Client: The site on this DUF3887 domain-containing protein from Methanolinea sp. SDB mixes greasy and aromatic side chains with amides and charges. How can a nanobody cover the former without stranding the latter?

Target: MIAFADPVTDNLMQGFSENNYTLYSRDFSVQMREGLDESVFEENRAMILSKIGPYVSRGDPVVTESGEYLIVRYPGEFVQEKDVEIRVVFRKGDDSHQVYGLWFNSPKLRS

Starting nanobody: DVQLQASGGGSVQAGGSLRLSCVASQNILQMFKLGWYRQVPGSQRERVALILGRRTEYAGSVEGRFTISRDNAKNSIYLQMNNLKPEDSAVYYCRARDPFSYWGQGTQVTVSS

Structure prediction before any mutation:
């Protein structure tokens, strides 16, 4: 079940790194695309880069459940902050493995 | 968790204006779905205004009179309410949904005829 999360996350982080919305949004649900279109992506990416720098790598995730969602939390390293949580939200039983949420969390991003 | 705190409600005569504010406990740049809802006792909360990425949407009953906006530097969401009518009286709630819902505490708006 969670085996699909790693490739989905690696793909979206590649899109993030390359400033490539088509790649970044490949697995977005319709709901996700509605809020996070290309112009919002560009603004959000710029903010993240300004606070924590480029993405470097991720570790293995921890998975938690919340209602009908699976929350997959990756420890992530960025050039200017090593302890960034990359949170990717999937829906239980969704065999298409769509992304319903994406959040980067760290002390620098919260300030 | 994100905490939201709404304010700016009060009493006003019909035709008047109010500006509601909602302050978030953290940076809202990653919040793409923001909104204002309202509720009259005994009824379900109804959607009033939404920000969906860079777009805005309004309930038909408030279109042309209300404007939702955000100020990312102040971590705030606003609802400017003009030409208020008695039927706009309600408790107003702000909401952020990315992807889980976070609700503010309500602020009362009372419009007298």
């Amino acid at each position: 079940m969670i085996a699909f999360a790693d490739p989905v996350t690696d793909n979206l982080m590649q899109g993030f790194s390359e400033n490539n919305y088509t790649l970044y949004s490949r697995d977005f649900s319709v709901q996700m695309r509605e809020g996070l279109d290309e112009s919002v992506f560009e603004e959000n990416r710029a903010m993240i880069l300004s606070k924590i720098g480029p993405y470097v790598s991720r570790g293995d995730p921890v998975v938690t459940e919340s209602g009908e969602y699976l929350i997959v939390r990756y420890p992530g390293e960025f050039v200017q902050e090593k302890d960034v949580e990359i949170r990717v939200v999937f829906r239980k039983g969704d065999d298409s493995h769509q992304v319903y949420g994406l959040w980067f969390n760290s002390p620098k991003l919260r300030s | 968790d994100v905490q939201l705190q709404a304010s700016g409600g009060g009493s006003v005569q019909a035709g008047g204006s109010l500006r509601l504010s909602c302050v978030a406990s953290q940076n809202i740049l990653q919040m793409f779905k923001l909104g204002w809802y309202r509720q009259v006792p005994g009824s379900q909360r109804e959607r009033v205004a939404l920000i969906l990425g860079r777009r805005t949407e309004y309930a038909g009953s408030v279109e042309g009179r209300f404007t939702i906006s955000r100020d990312n530097a102040k971590n705030s969401i606003y609802l400017q309410m003009n030409n208020l009518k008695p039927e706009d009286s309600a408790v107003y709630y702000c909401r952020a949904r990315d992807p889980f819902s976070y609700w503010g505490q309500g602020t009362q708006v009372t419009v007298s005829s």

Consultant: That depends on which side chain meets which patch. Every structure and effect here is predicted, with no binding measurements involved. Numbering runs sequentially along each chain, not by an antibody scheme.

Client: The first trial pairs Q30→R in the binder's CDR1 with G53→L in CDR2. Q30 rests against target W103 and F104 and hydrogen-bonds to the F104 backbone; G53 grazes target G35 and V40. Should the pair be avoided?

Consultant: Yes, predicted binding drops sharply. No reliable pose emerges. Both side chains grow, so crowding is plausible, but neither can be singled out.

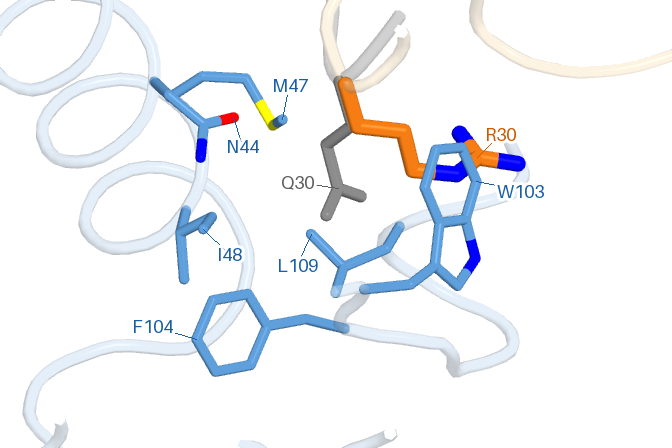
Q30→R overlaid on the earlier pose near target N44, W103 and F104, with the old side chain gray, the new orange and the target's residues blue. Only one of the repeated predictions is pictured each time, with dashes for its possible hydrogen bonds; only those that persist from model to model count as bonds in the text.

Client: Binder L29, in CDR1, touches target M47. Would a variant with L29→P and G53→D lose grip?

Consultant: Yes, its predicted grip loosens greatly, and its placement is uncertain. Proline may distort CDR1, or aspartate may fit poorly beside target V40.

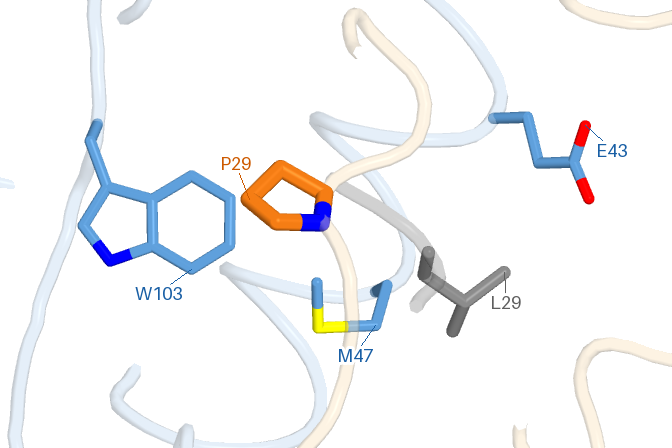
L29→P overlaid on the earlier pose near target E43, M47 and W103.

Client: Verdict on L29→F with Q30→N, at the binder positions touching target M47, W103 and F104?

Consultant: Predicted to be neutral, so the starting design stays. F29 reaches target N44, M47, I48, F104 and L109, and its backbone hydrogen-bonds to N44. N30 keeps the W103 contact and the F104 backbone bond. Broader contact brings no evident gain.

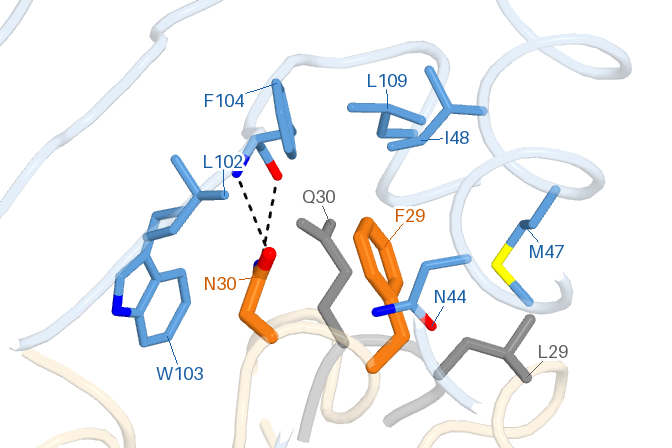
L29→F and Q30→N near target N44, M47, W103 and F104.

Client: Binder K33, in CDR1, hydrogen-bonds to the target's Q31 backbone. R54, in CDR2, bonds to target S39 and forms a salt bridge with E43. How does K33→P with R54→A change binding?

Consultant: It severely erodes predicted binding, leaving no dependable pose. Neither new side chain can make those polar links, and proline also constrains the backbone; either could matter.

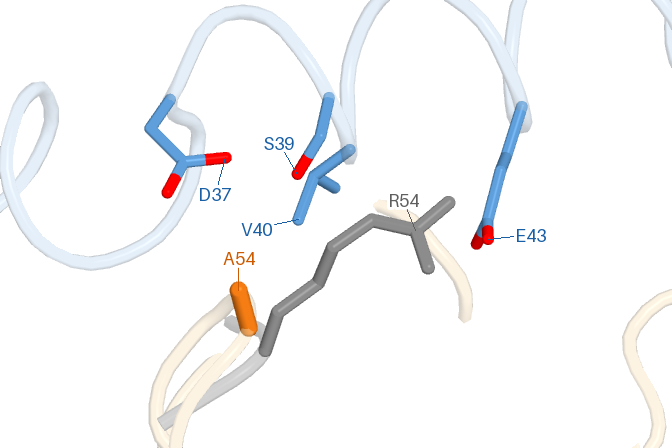
R54→A near target D37, S39, V40 and E43.

Client: Should G53→N alone be avoided, where the binder's glycine skims target G35 and V40?

Consultant: Yes, predicted binding falls, and the pose is unsettled. Even a modest polar side chain may lack room here, or the loop may need glycine's flexibility.

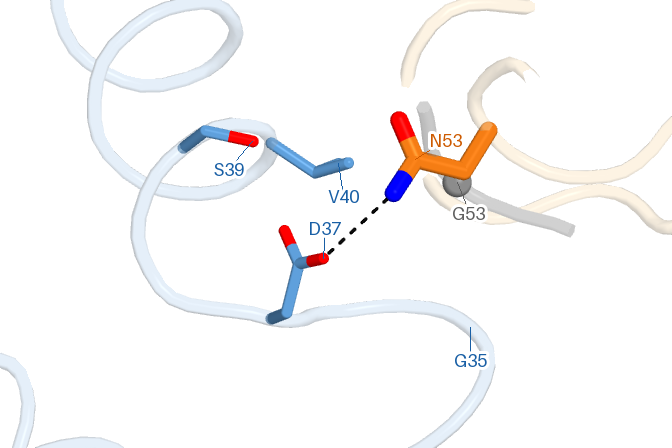
G53→N near target G35, D37, S39 and V40.

Client: Would L29→P with G53→Y loosen the binder's hold, given the old contacts with target M47, G35 and V40?

Consultant: Yes, considerably in the predictions, with no trustworthy arrangement. A ring may be too bulky at 53, though the proline prevents a clean reading.

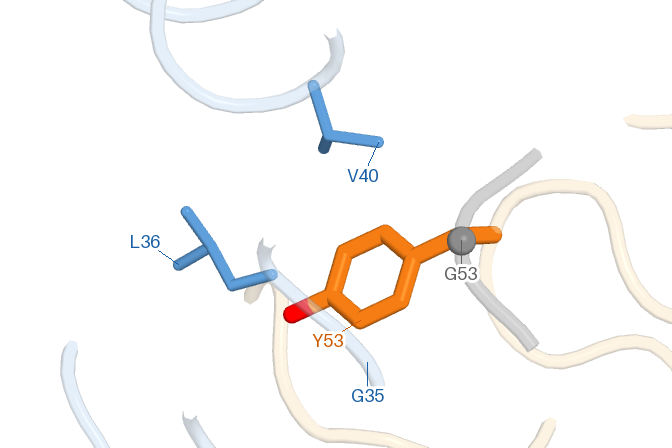
G53→Y near target G35, L36 and V40.

Client: Verdict on Q30→L with K33→P, replacing the binder residues that bond to the backbones of target F104 and Q31?

Consultant: Detrimental, as modelled, and the docking is doubtful. Neither replacement can donate a side-chain hydrogen bond, but their effects cannot be separated.

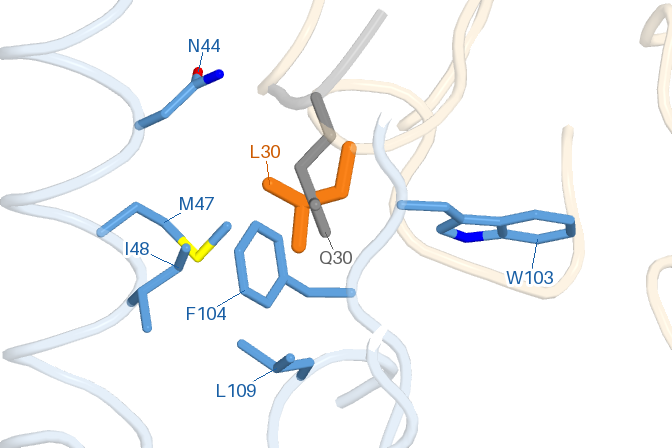
Q30→L near target N44, I48, W103 and F104.

Client: Binder M31, like its CDR1 neighbour Q30, lies against target W103. What does Q30→N with M31→F do?

Consultant: It greatly boosts predicted binding, making this the best design so far. Both new residues touch W103, though the F104 backbone bond disappears. Binder Q26 also meets W103, N27 bonds to target N44, and L29 trades target M47 for V40. A phenyl ring against tryptophan's broad face is an attractive explanation, but F31 does not arrive alone.

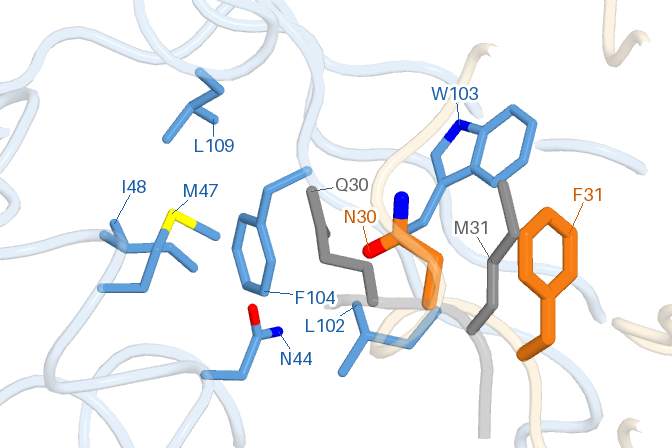
Q30→N and M31→F near target N44, W103 and F104.

Client: On that design, binder G53 brushes target E34, G35, D37 and V40, while P99 in CDR3 nestles against target Y69, V89 and Y100. Should G53→R with P99→K be avoided?

Consultant: Yes, predicted binding plunges, without a credible pose. Arginine may crowd the target, and lysine would put charge in a largely hydrophobic patch.

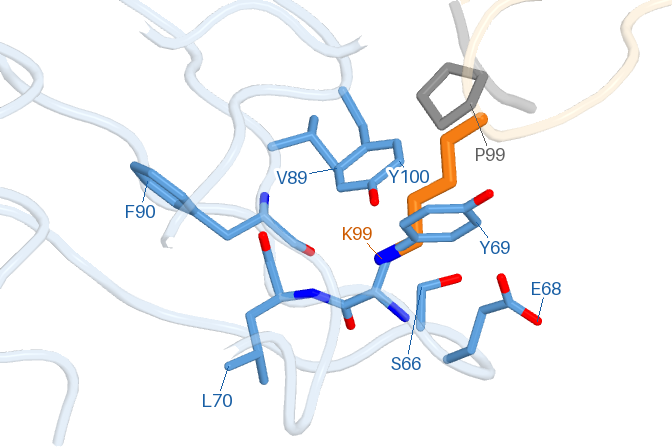
P99→K overlaid on the earlier pose near target Y69, V89 and Y100.

Client: Binder N30 touches target W103, and R54 now bonds through its backbone to target D37. Would N30→Q with R54→H cost grip?

Consultant: No, the predicted grip tightens, and this becomes the best design so far. Q30 keeps W103 and restores the F104 backbone bond. H54 retains the backbone link to D37 and adds a side-chain hydrogen bond to it, while binder F32 leaves target L36. Glutamine's reach and histidine's polar ring could each contribute.

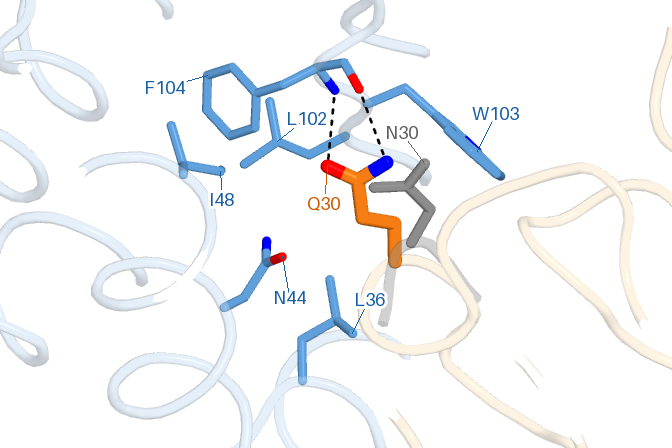
N30→Q near target N44, W103 and F104.

Client: Verdict on G53→L alone, at the binder's light contact with target E34, G35, D37 and V40?

Consultant: Strongly detrimental in the predictions, with no convincing pose. Since asparagine also suffers here, the likely problem is having a side chain at all, whatever its polarity.

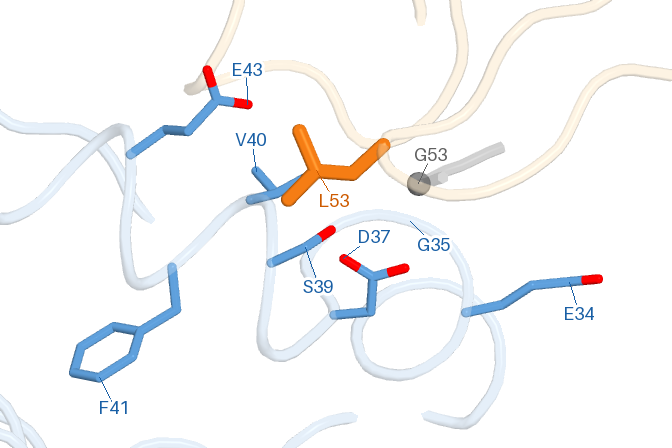
G53→L overlaid on the earlier pose near target G35, D37 and V40.

Client: How does Q30→L alone change binding, given the binder glutamine's contact with target W103 and bond to the F104 backbone?

Consultant: It erodes predicted binding badly. Leucine still touches W103 but cannot make the bond. Yet N30 also lacks that bond in a favorable design, so the broader inference is that this spot prefers a polar amide.

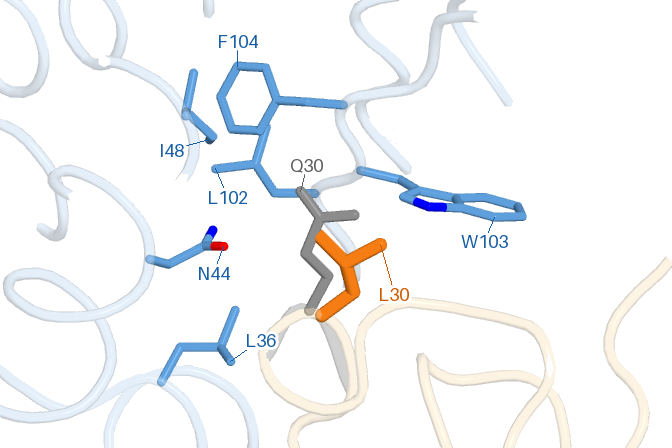
Q30→L near target N44, W103 and F104.

Client: Binder L29 now sits against target V40, E43 and N44, and F100 in CDR3 against target S66, Y69 and I71. Should L29→A with F100→N be avoided?

Consultant: Yes, predicted binding drops steeply. A29 only grazes target N44 and M47, and N100 keeps just a hydrogen bond to S66. Binder V2 and Q26 also leave target W103, although H54 gains contact with S39 and V40. Lost hydrophobic cover at either mutated position could be responsible.

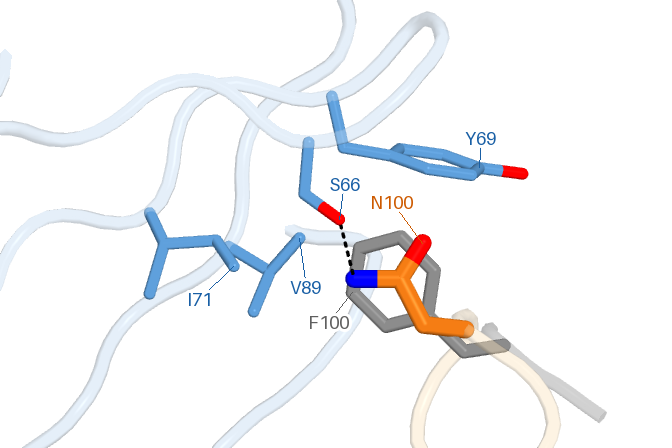
F100→N near target S66, Y69, I71 and V89.

Client: Would F100→E alone, replacing the binder's ring against target S66, Y69 and I71, weaken the grip?

Consultant: Yes, the computed grip is far weaker. Glutamate bonds to S66 but abandons Y69 and I71. As with asparagine, a polar link seems a poor exchange for covering that greasy surface.

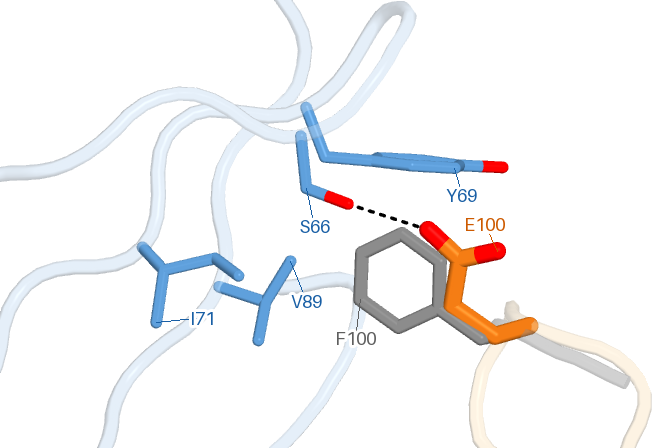
F100→E near target S66, Y69, I71 and V89.

Client: Binder Y102, in CDR3, makes only glancing contact with target R87. Verdict on Y102→T?

Consultant: Predicted to be very detrimental. T102 has no persistent target contact, and CDR1 shifts: binder L29 and Q30 meet target M47, while N27 loses its bond to N44. So faint an original contact hardly explains the drop; the tyrosine may support the binder's own loops.

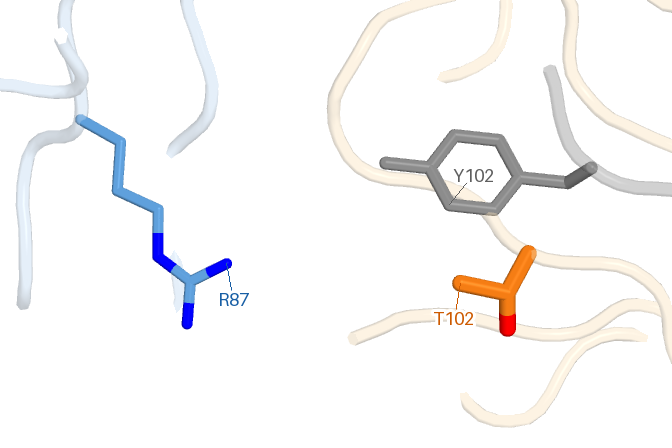
Y102→T near target R87.

Client: Binder K33 no longer has a lasting target contact. What does K33→S do to binding?

Consultant: It improves predicted binding and is carried forward as the best design so far. Serine has no lasting contact either, so the contacts offer no explanation.

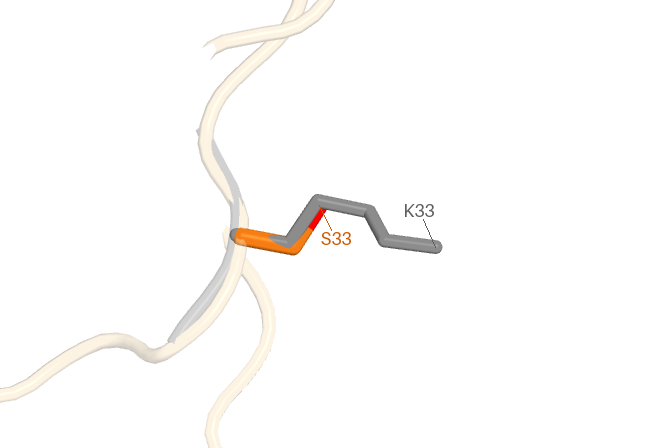
K33→S, with no target residue close enough to draw.

Client: Should L29→F with P99→T be avoided? Binder L29 touches target V40, E43 and N44; P99 touches target Y69, V89 and Y100.

Consultant: Yes, predicted binding declines. F29 lies against target N44, M47 and I48, with a backbone bond to N44. T99 keeps Y69 and V89 and bonds to the Y100 backbone. However, binder N27 and Q30 lose their bonds to N44. The larger ring may displace CDR1, or CDR3 may miss proline's rigidity.

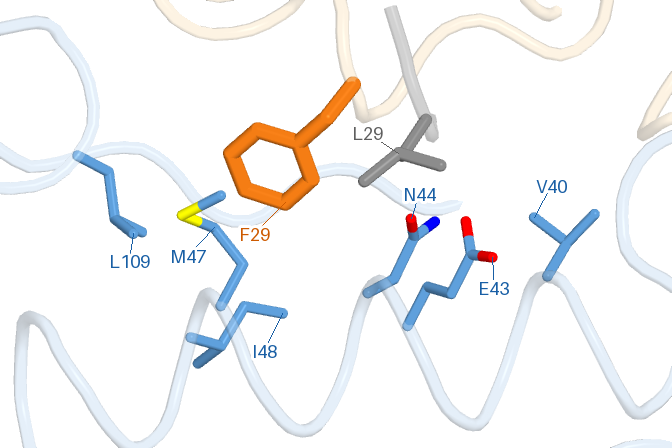
L29→F near target V40, N44, M47 and I48.

Client: Which design comes out best overall?

Consultant: The one carrying M31→F, K33→S and R54→H, with Q30 restored. It is predicted to bind far better than the start, with a confidently modelled interface.

Final nanobody: DVQLQASGGGSVQAGGSLRLSCVASQNILQFFSLGWYRQVPGSQRERVALILGHRTEYAGSVEGRFTISRDNAKNSIYLQMNNLKPEDSAVYYCRARDPFSYWGQGTQVTVSS

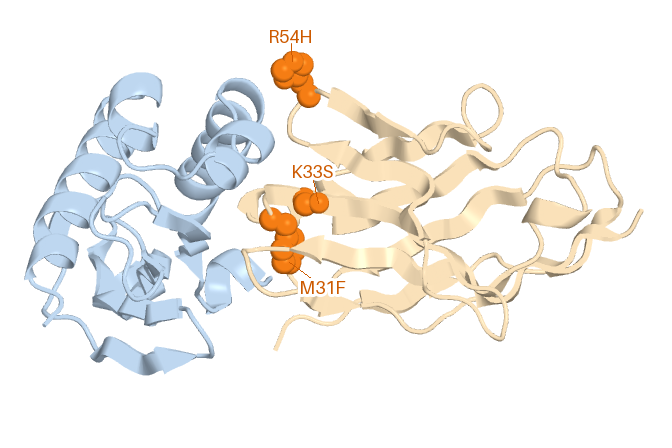
The whole final complex, target pale blue and binder pale orange, with side chains that differ from the start as orange spheres.

Client: So what does this target want from a binder?

Consultant: The predictions favor hydrophobic cover edged with hydrogen bonds. In CDR1, that means F31 against target W103 and an amide at 30, with glutamine reaching target N44 and the F104 backbone. Binder Q26 and N27 bond to W103 and N44, while L29 and F32 cover the helices around target V40 and M32. In CDR3, P99 and an aromatic F100 cover target Y69, I71, V89 and Y100, and D98 pairs with target R87. Binder H54 bonds to target D37, and framework N72 to target E43.

They also favor glycine at binder position 53, tyrosine at 102 and serine over lysine at 33, despite little direct contact. They argue against a side chain at 53, leucine at 30 and small polar or acidic replacements at 100. Prolines at 29 and 33 look risky too, though they appear only alongside other mutations.